Side-chain replacements in a nanobody designed against a Mesorhizobium VapC toxin

Target, a type II toxin-antitoxin system VapC family toxin from an unclassified Mesorhizobium: MVDSSVALNWVMPDEDRALTEDLMDIVATTGAVVPALFRIEVGNSLLMGARRKRIEDGYIHEALDLIGQLPLRVDKSGADYIWDTTIDLAAAYGLTLYDATYLESAIRLELPLATLDAGLARAAKLAGVPSPWPQQHV

Starting nanobody, the binder: QVQLVESGGGLVRPGGSLRLSCAASGSNFSDYAMGWYRQAPGKQRELVARIAVDGVPYYADSVKGRFTISRDNAKNAVYLQMNSLKPEDTAVYYCNARDGTPVGLEYWGQGTQVTVSS

The two are predicted to dock like this:
């Protein structure tokens, strides 16, 4: 699984890609799974980036097109757990419900979780969800 | 290295209960997330339940409310309490240990047979 922080790192001109650039090649080749809210999060972050003059308005659609060319599949079942298992995970780990959605899907689908968010990465490690980052602790 | 030995499987009637145990040997049991998986004849192995290092559980929908996973770090053991058993629960049940490192160290037990039959 890939969260919005990783996807935004790929397209934001002012971010360091040292951790994520090899993962982009892997995802382009083999695909990745995302929750349904992924598109909303990425879209909203690009909109906020433009409002804060971090990017030009004309770049929003270019960034969305770059991400949209990746073979991303949506976890169609994840929404069914949001007010049950997912909210319990959020409470247990002090996560937002958005971050816990990624964690729930990774556990249920038995997938690694790629994130630049330290809180989500820590919760994933405790749950036995592997990271694609070699030997790094966030 | 971690070695895992399951016990407590057997034959039970529908509606009955069983308690599976998984004894872990080796160091660092408390560093592993633990889980139970099952495989019925001719089917792929599926997740039943997991329990995080800190005790937060996760259950598959098919068993939620009927099964309870727990761990005892002092005894290096993980348990699966299975209530209201159904014929569909018939499978070999496997214990799993997995760390959250990028290598993703993973260990499996030999399995224990659970048969739910009238």
């Amino acid at each position: 699984m890939v969260d919005s922080s990783v996807a935004l790192n790929w397209v934001m001109p002012d971010e360091d890609r040292a951790l994520t650039e090899d993962l982009m090649d892997i995802v382009a080749t083999t695909g990745a799974v995302v929750p349904a809210l992924f598109r909303i999060e990425v879209g909203n972050s690009l909109l906020m980036g433009a409002r804060r003059k971090r990017i030009e308005d004309g770049y929003i659609h270019e960034a969305l097109d770059l991400i949209g060319q990746l073979p991303l599949r949506v976890d169609k079942s994840g929404a069914d757990y949001i007010w049950d298992t997912t909210i319990d995970l959020a409470a247990a780990y002090g996560l937002t419900l958005y971050d816990a959605t990624y964690l729930e899907s990774a556990i249920r689908l038995e997938l690694p979780l790629a994130t630049l968010d330290a809180g989500l990465a820590r919760a994933a490690k405790l749950a036995g969800v592997p990271s694609p980052w070699p030997q790094q602790h966030v | 290295q971690v070695q895992l030995v399951e016990s407590g499987g057997g034959l039970v009637r529908p509606g009955g209960s069983l308690r599976l145990s998984c004894a872990a040997s080796g160091s660092n049991f408390s560093d592993y997330a633990m889980g139970w998986y099952r495989q019925a004849p001719g089917k792929q192995r599926e997740l039943v339940a997991r329990i995080a290092v800190d005790g937060v559980p996760y259950y598959a929908d098919s068993v939620k409310g009927r099964f309870t996973i727990s761990r005892d770090n002092a005894k290096n053991a993980v348990y699966l309490q299975m209530n209201s058993l159904k014929p569909e629960d018939t499978a070999v049940y496997y214990c799993n240990a997995r760390d959250g490192t990028p290598v993703g160290l993973e260990y499996w037990g030999q399995g224990t047979q659970v048969t739910v039959s009238s």

The site comprises helical target residues within Y81–Y93, E104–R108 and K125–A127, together with loop residues D84, E110 and G128–P134. The nanobody meets it with all three CDRs and part of its framework. Numbering is sequential along each chain and follows no antibody scheme. All structures and effects on binding are computed, and none has been tested experimentally. The starting nanobody is the first lead.

Trial 1. With D99S and T101D in CDR3, predicted binding is improved. Binder position 99 stays at the fringe of the target loop near G128. T101 only grazes target P130 and S131, whereas D101 forms a salt bridge with target K125. This charge pair is a plausible source of the gain, although the replacements are not tested separately. Both enter the current lead.

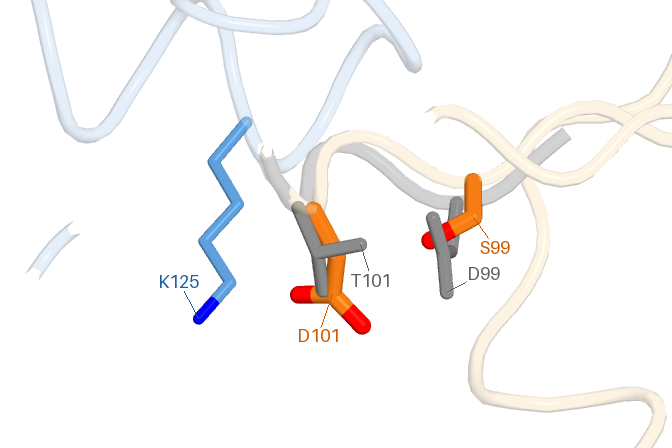
T101D and D99S with target K125; old side chains are gray, new ones orange and target residues blue. Throughout, dashed lines are the polar contacts of just the one model drawn; the text goes by what most predictions agree on, which may be fewer bonds.

Trial 2. Y59H in CDR2 and R98S in CDR3 reduce predicted binding. Neither residue at binder position 59 contacts the target steadily. R98 pairs with target E110 and rests against G128, but the short, neutral serine keeps only a faint contact with G128. Binder Y37 also loses its hydrogen bond to E110, suggesting that the two interactions depend on each other. The lead is retained.

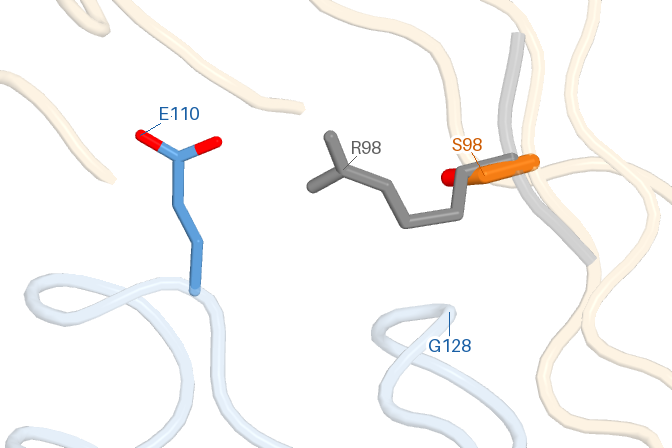
R98S with target E110 and G128.

Trial 3. Predicted binding is greatly reduced by D54P in CDR2 with D101E in CDR3, and both are discarded. In the current lead, D54 hydrogen-bonds to target Y93 and D101 pairs with target K125. The variant cannot be placed reliably on the target. Proline restricts the backbone and glutamate extends the charge farther out, so either might be responsible.

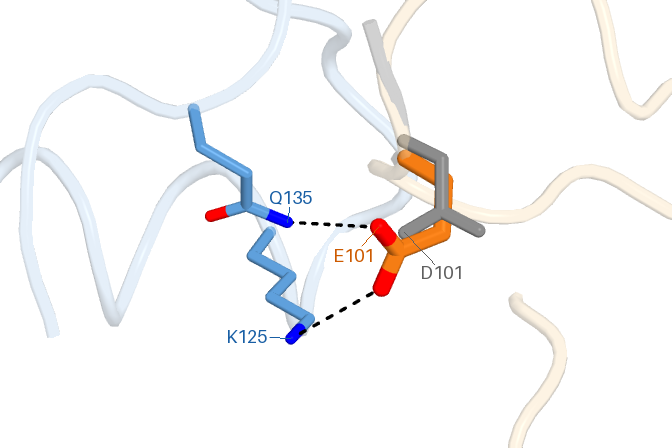
D101E with target K125 and Q135.

Trial 4. The pair Y59L and D101I leaves predicted binding sharply reduced. Binder position 59 still has no stable contact. The uncharged I101 cannot pair with target K125 and merely brushes P130, while binder Y37 and R98 lose their polar bonds to target E110. Losing both salt bridges probably contributes. The lead stands.

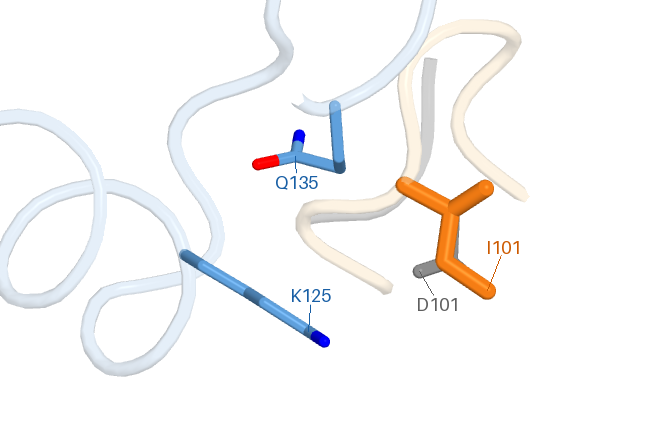
D101I with target K125 and Q135.

Trial 5. When A52W in CDR2 accompanies S99Y in CDR3, predicted binding is greatly reduced. Binder A52 lies against target A127, and S99 skims G128 and P130. With both small side chains replaced by aromatic rings, no dependable complex is obtained. Crowding is a possible cause, and neither replacement is kept.

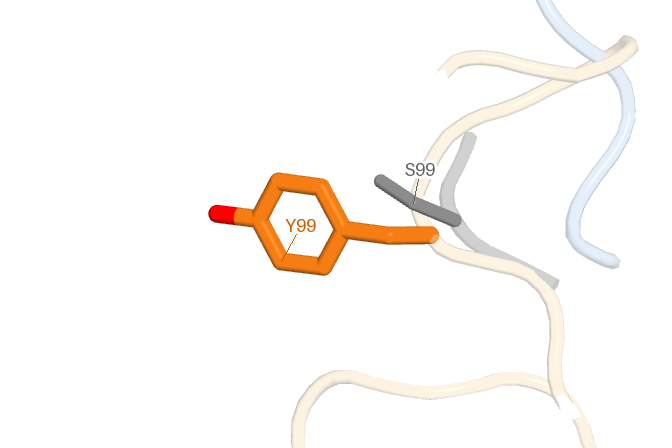
S99Y laid onto the earlier design's pose, with no target residue near enough to draw.

Trial 6. V56D in CDR2, combined with D101E, markedly reduces predicted binding. Binder V56 sits against target A92 and Y93, a largely nonpolar surface that should suit a carboxylate poorly. The variant's placement is uncertain, as in trial 3, so the shared D101E may also be at fault. The lead stays in place.

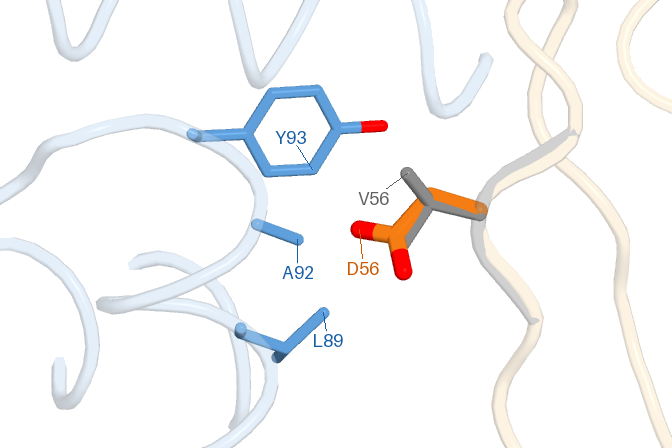
V56D laid onto the earlier design's pose, with target L89, A92 and Y93.

Trial 7. For Y58W alone, in CDR2, predicted binding is reduced. Binder Y58 contacts target T85, E104, I107 and R108 and hydrogen-bonds to E104. Tryptophan keeps only I107 and R108. New contacts, from binder L47 to target E110 and binder R50 to the target A127 backbone, apparently do not compensate. Tyrosine is retained, its size and hydroxyl seeming better matched to this partly polar surface.

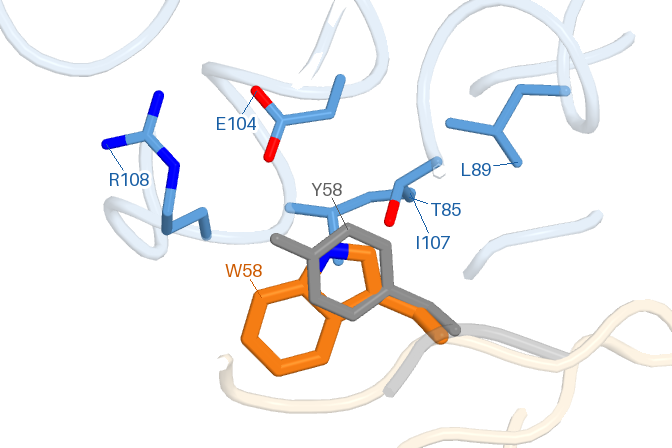
Y58W with target T85, L89, E104, I107 and R108.

Trial 8. The single CDR2 replacement D54G improves predicted binding and joins the current lead. D54 hydrogen-bonds to target Y93 and touches L126, whereas glycine makes no lasting contact, so contacts do not explain the gain. Glycine may ease the loop's turn or avoid the cost of partly burying a charge, while the rigid proline of trial 3 may have strained that turn.

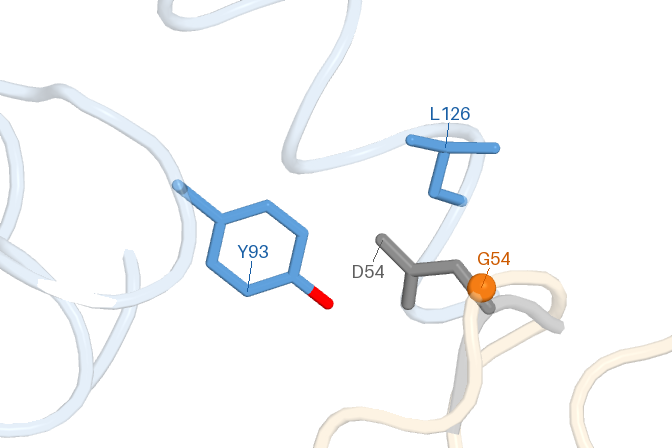
D54G with target Y93 and L126.

Trial 9. R50K in CDR2 and G100R in CDR3 give greatly reduced predicted binding and are dropped. Binder R50 only grazes target A127, while G100 lies lightly along K125 and G128–S131. The variant has no reliable placement. Arginine at 100 might crowd this loop or repel K125, but an effect of R50K cannot be excluded.

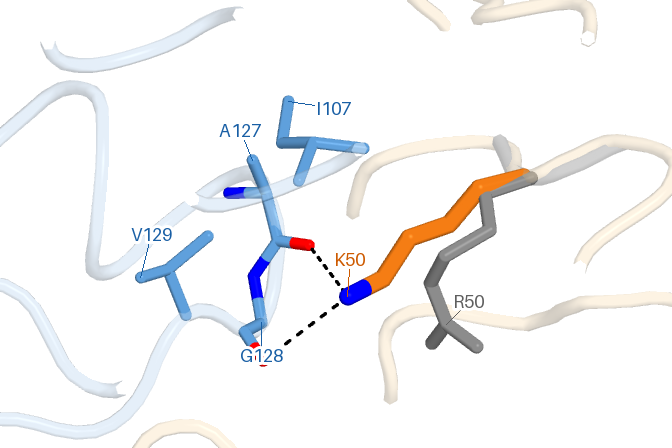
R50K with target I107, A127, G128 and V129.

Trial 10. With R98H alone, predicted binding is steeply reduced. Histidine hydrogen-bonds to the target G128 backbone and contacts P130, but the salt bridge to E110 is gone. Binder Y37 loses E110 too, as in trial 2. Both trials suggest that this position needs arginine's reach and positive charge, and R98 is kept.

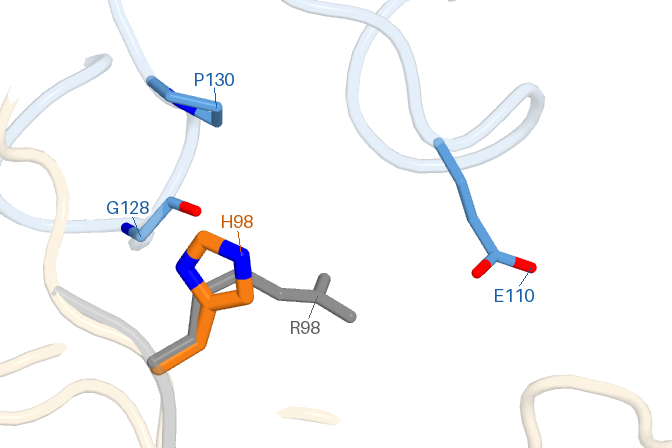
R98H with target E110, G128 and P130.

Trial 11. Predicted binding is reduced for P57M in CDR2 with P102R in CDR3. Either residue at binder position 57 just reaches target L89. P102 has faint contacts with target S131, W133 and Q135, and arginine has one only with P130. Binder L47 and V103 gain nonpolar contacts, so the loss is not readily explained, though removing two prolines may loosen the loops. The lead is retained.

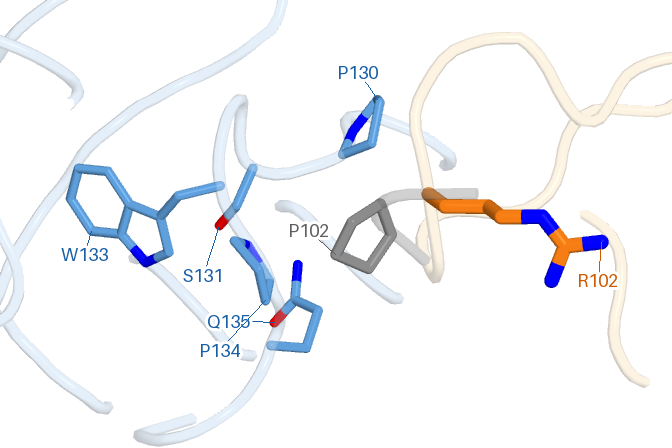
P102R with target P130, S131, W133, P134 and Q135.

Trial 12. V53N in CDR2, together with S99Y, strongly reduces predicted binding. Binder V53 rests against target L126, and their backbones share a hydrogen bond. Polar asparagine should be a poorer neighbor for leucine. However, both variants carrying S99Y lack a dependable complex, so the cause is unresolved. Neither replacement is kept.

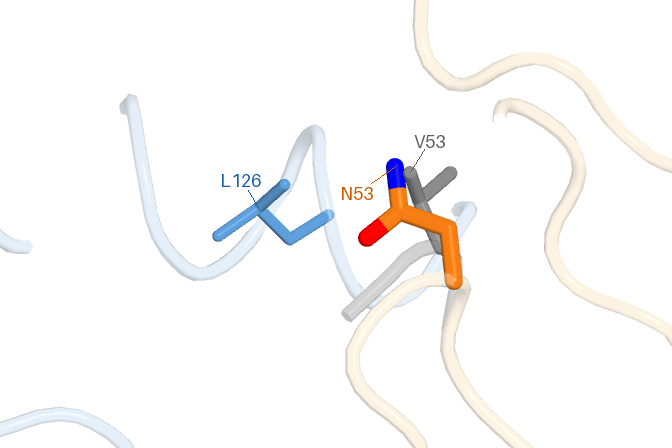
V53N with target L126.

Trial 13. With A52V and V56L, both in CDR2, predicted binding is greatly reduced. In the current lead, A52 lightly touches target Y93, L126 and A127, and V56 fits against A92 and Y93. Both replacements remain nonpolar, yet the variant cannot be placed with confidence, suggesting little spare room at one or both positions. The lead stands.

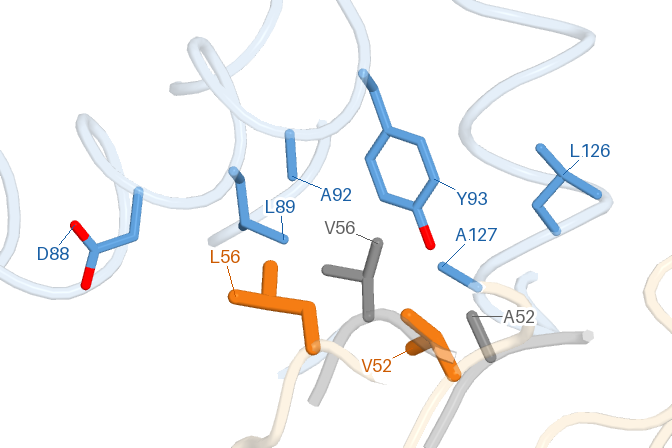
V56L and A52V with target D88, L89, A92, Y93, L126 and A127.

Trial 14. V53I and G100D bring a large reduction in predicted binding and are discarded. I53 preserves both valine interactions with target L126. D100 presses against target K125, but binder D101 loses its salt bridge to that lysine, and binder A33 and R98 lose contact with target A127 and G128, respectively. A side chain at 100 may displace CDR3, which would also fit trial 9, though neither trial isolates it.

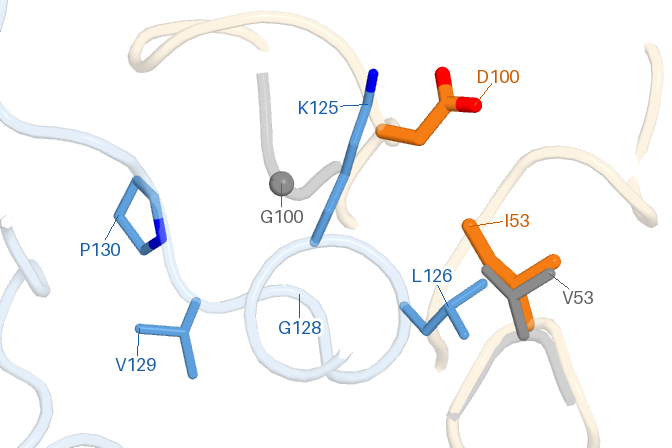
G100D and V53I with target K125, L126, G128, V129 and P130.

Trial 15. Predicted binding is improved by P102Y and V103G in CDR3. Where proline makes only glancing contacts, tyrosine lies against target P132, W133 and P134, whose rings suit an aromatic partner. Binder position 103 has no steady contact before or after, although glycine could help the loop adjust. Both replacements enter the current lead.

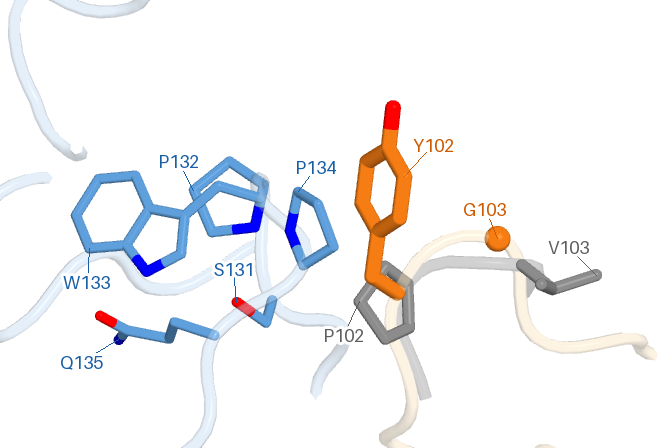
P102Y and V103G with target S131, P132, W133, P134 and Q135.

Trial 16. After S99T and Y102F, predicted binding is essentially unchanged. Threonine, like serine, just brushes target G128. Phenylalanine keeps the contacts with target P132–P134 and adds S131, suggesting that the ring matters more than the hydroxyl. The lead keeps S99 and Y102.

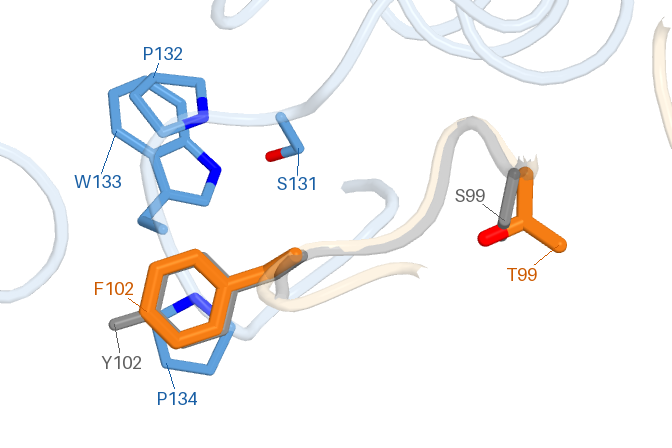
Y102F and S99T with target S131, P132, W133 and P134.

The best design is that of trial 15, carrying D54G, D99S, T101D, P102Y and V103G. Its modeled interface is confident, and its predicted binding is greatly improved over the start.

Final nanobody: QVQLVESGGGLVRPGGSLRLSCAASGSNFSDYAMGWYRQAPGKQRELVARIAVGGVPYYADSVKGRFTISRDNAKNAVYLQMNSLKPEDTAVYYCNARSGDYGGLEYWGQGTQVTVSS

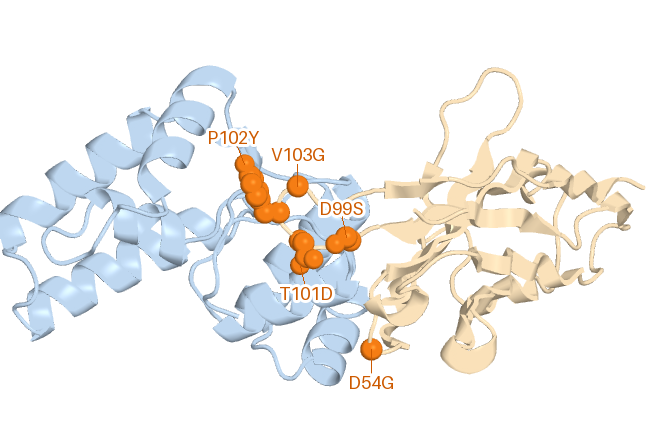
The final complex, with the target pale blue, the binder pale orange and side chains that differ from the start as orange spheres.

Against this target, the predictions favor two charge pairs from CDR3: binder R98, supported by framework Y37, with target E110, and binder D101 with target K125. They also favor tyrosine or phenylalanine at 102 against target P132–P134, and tyrosine at 58 to hydrogen-bond with target E104. Compact nonpolar V53 and V56 suit target L126 and A92/Y93, respectively. Glycine is preferred at 54 and apparently at 100, whose backbone hydrogen-bonds to target S131 in the final model. Binder A33 on target A127, D61 on target Y81, and K64 paired with target D84 and D88 complete the interface but were never varied.

The clearest things to avoid are giving up the charge of R98 and enlarging Y58. Paired replacements also argue, less directly, against bulk at 52, 56, 99 or 100, polar side chains at 53 or 56, proline at 54, and a longer or uncharged residue at 101.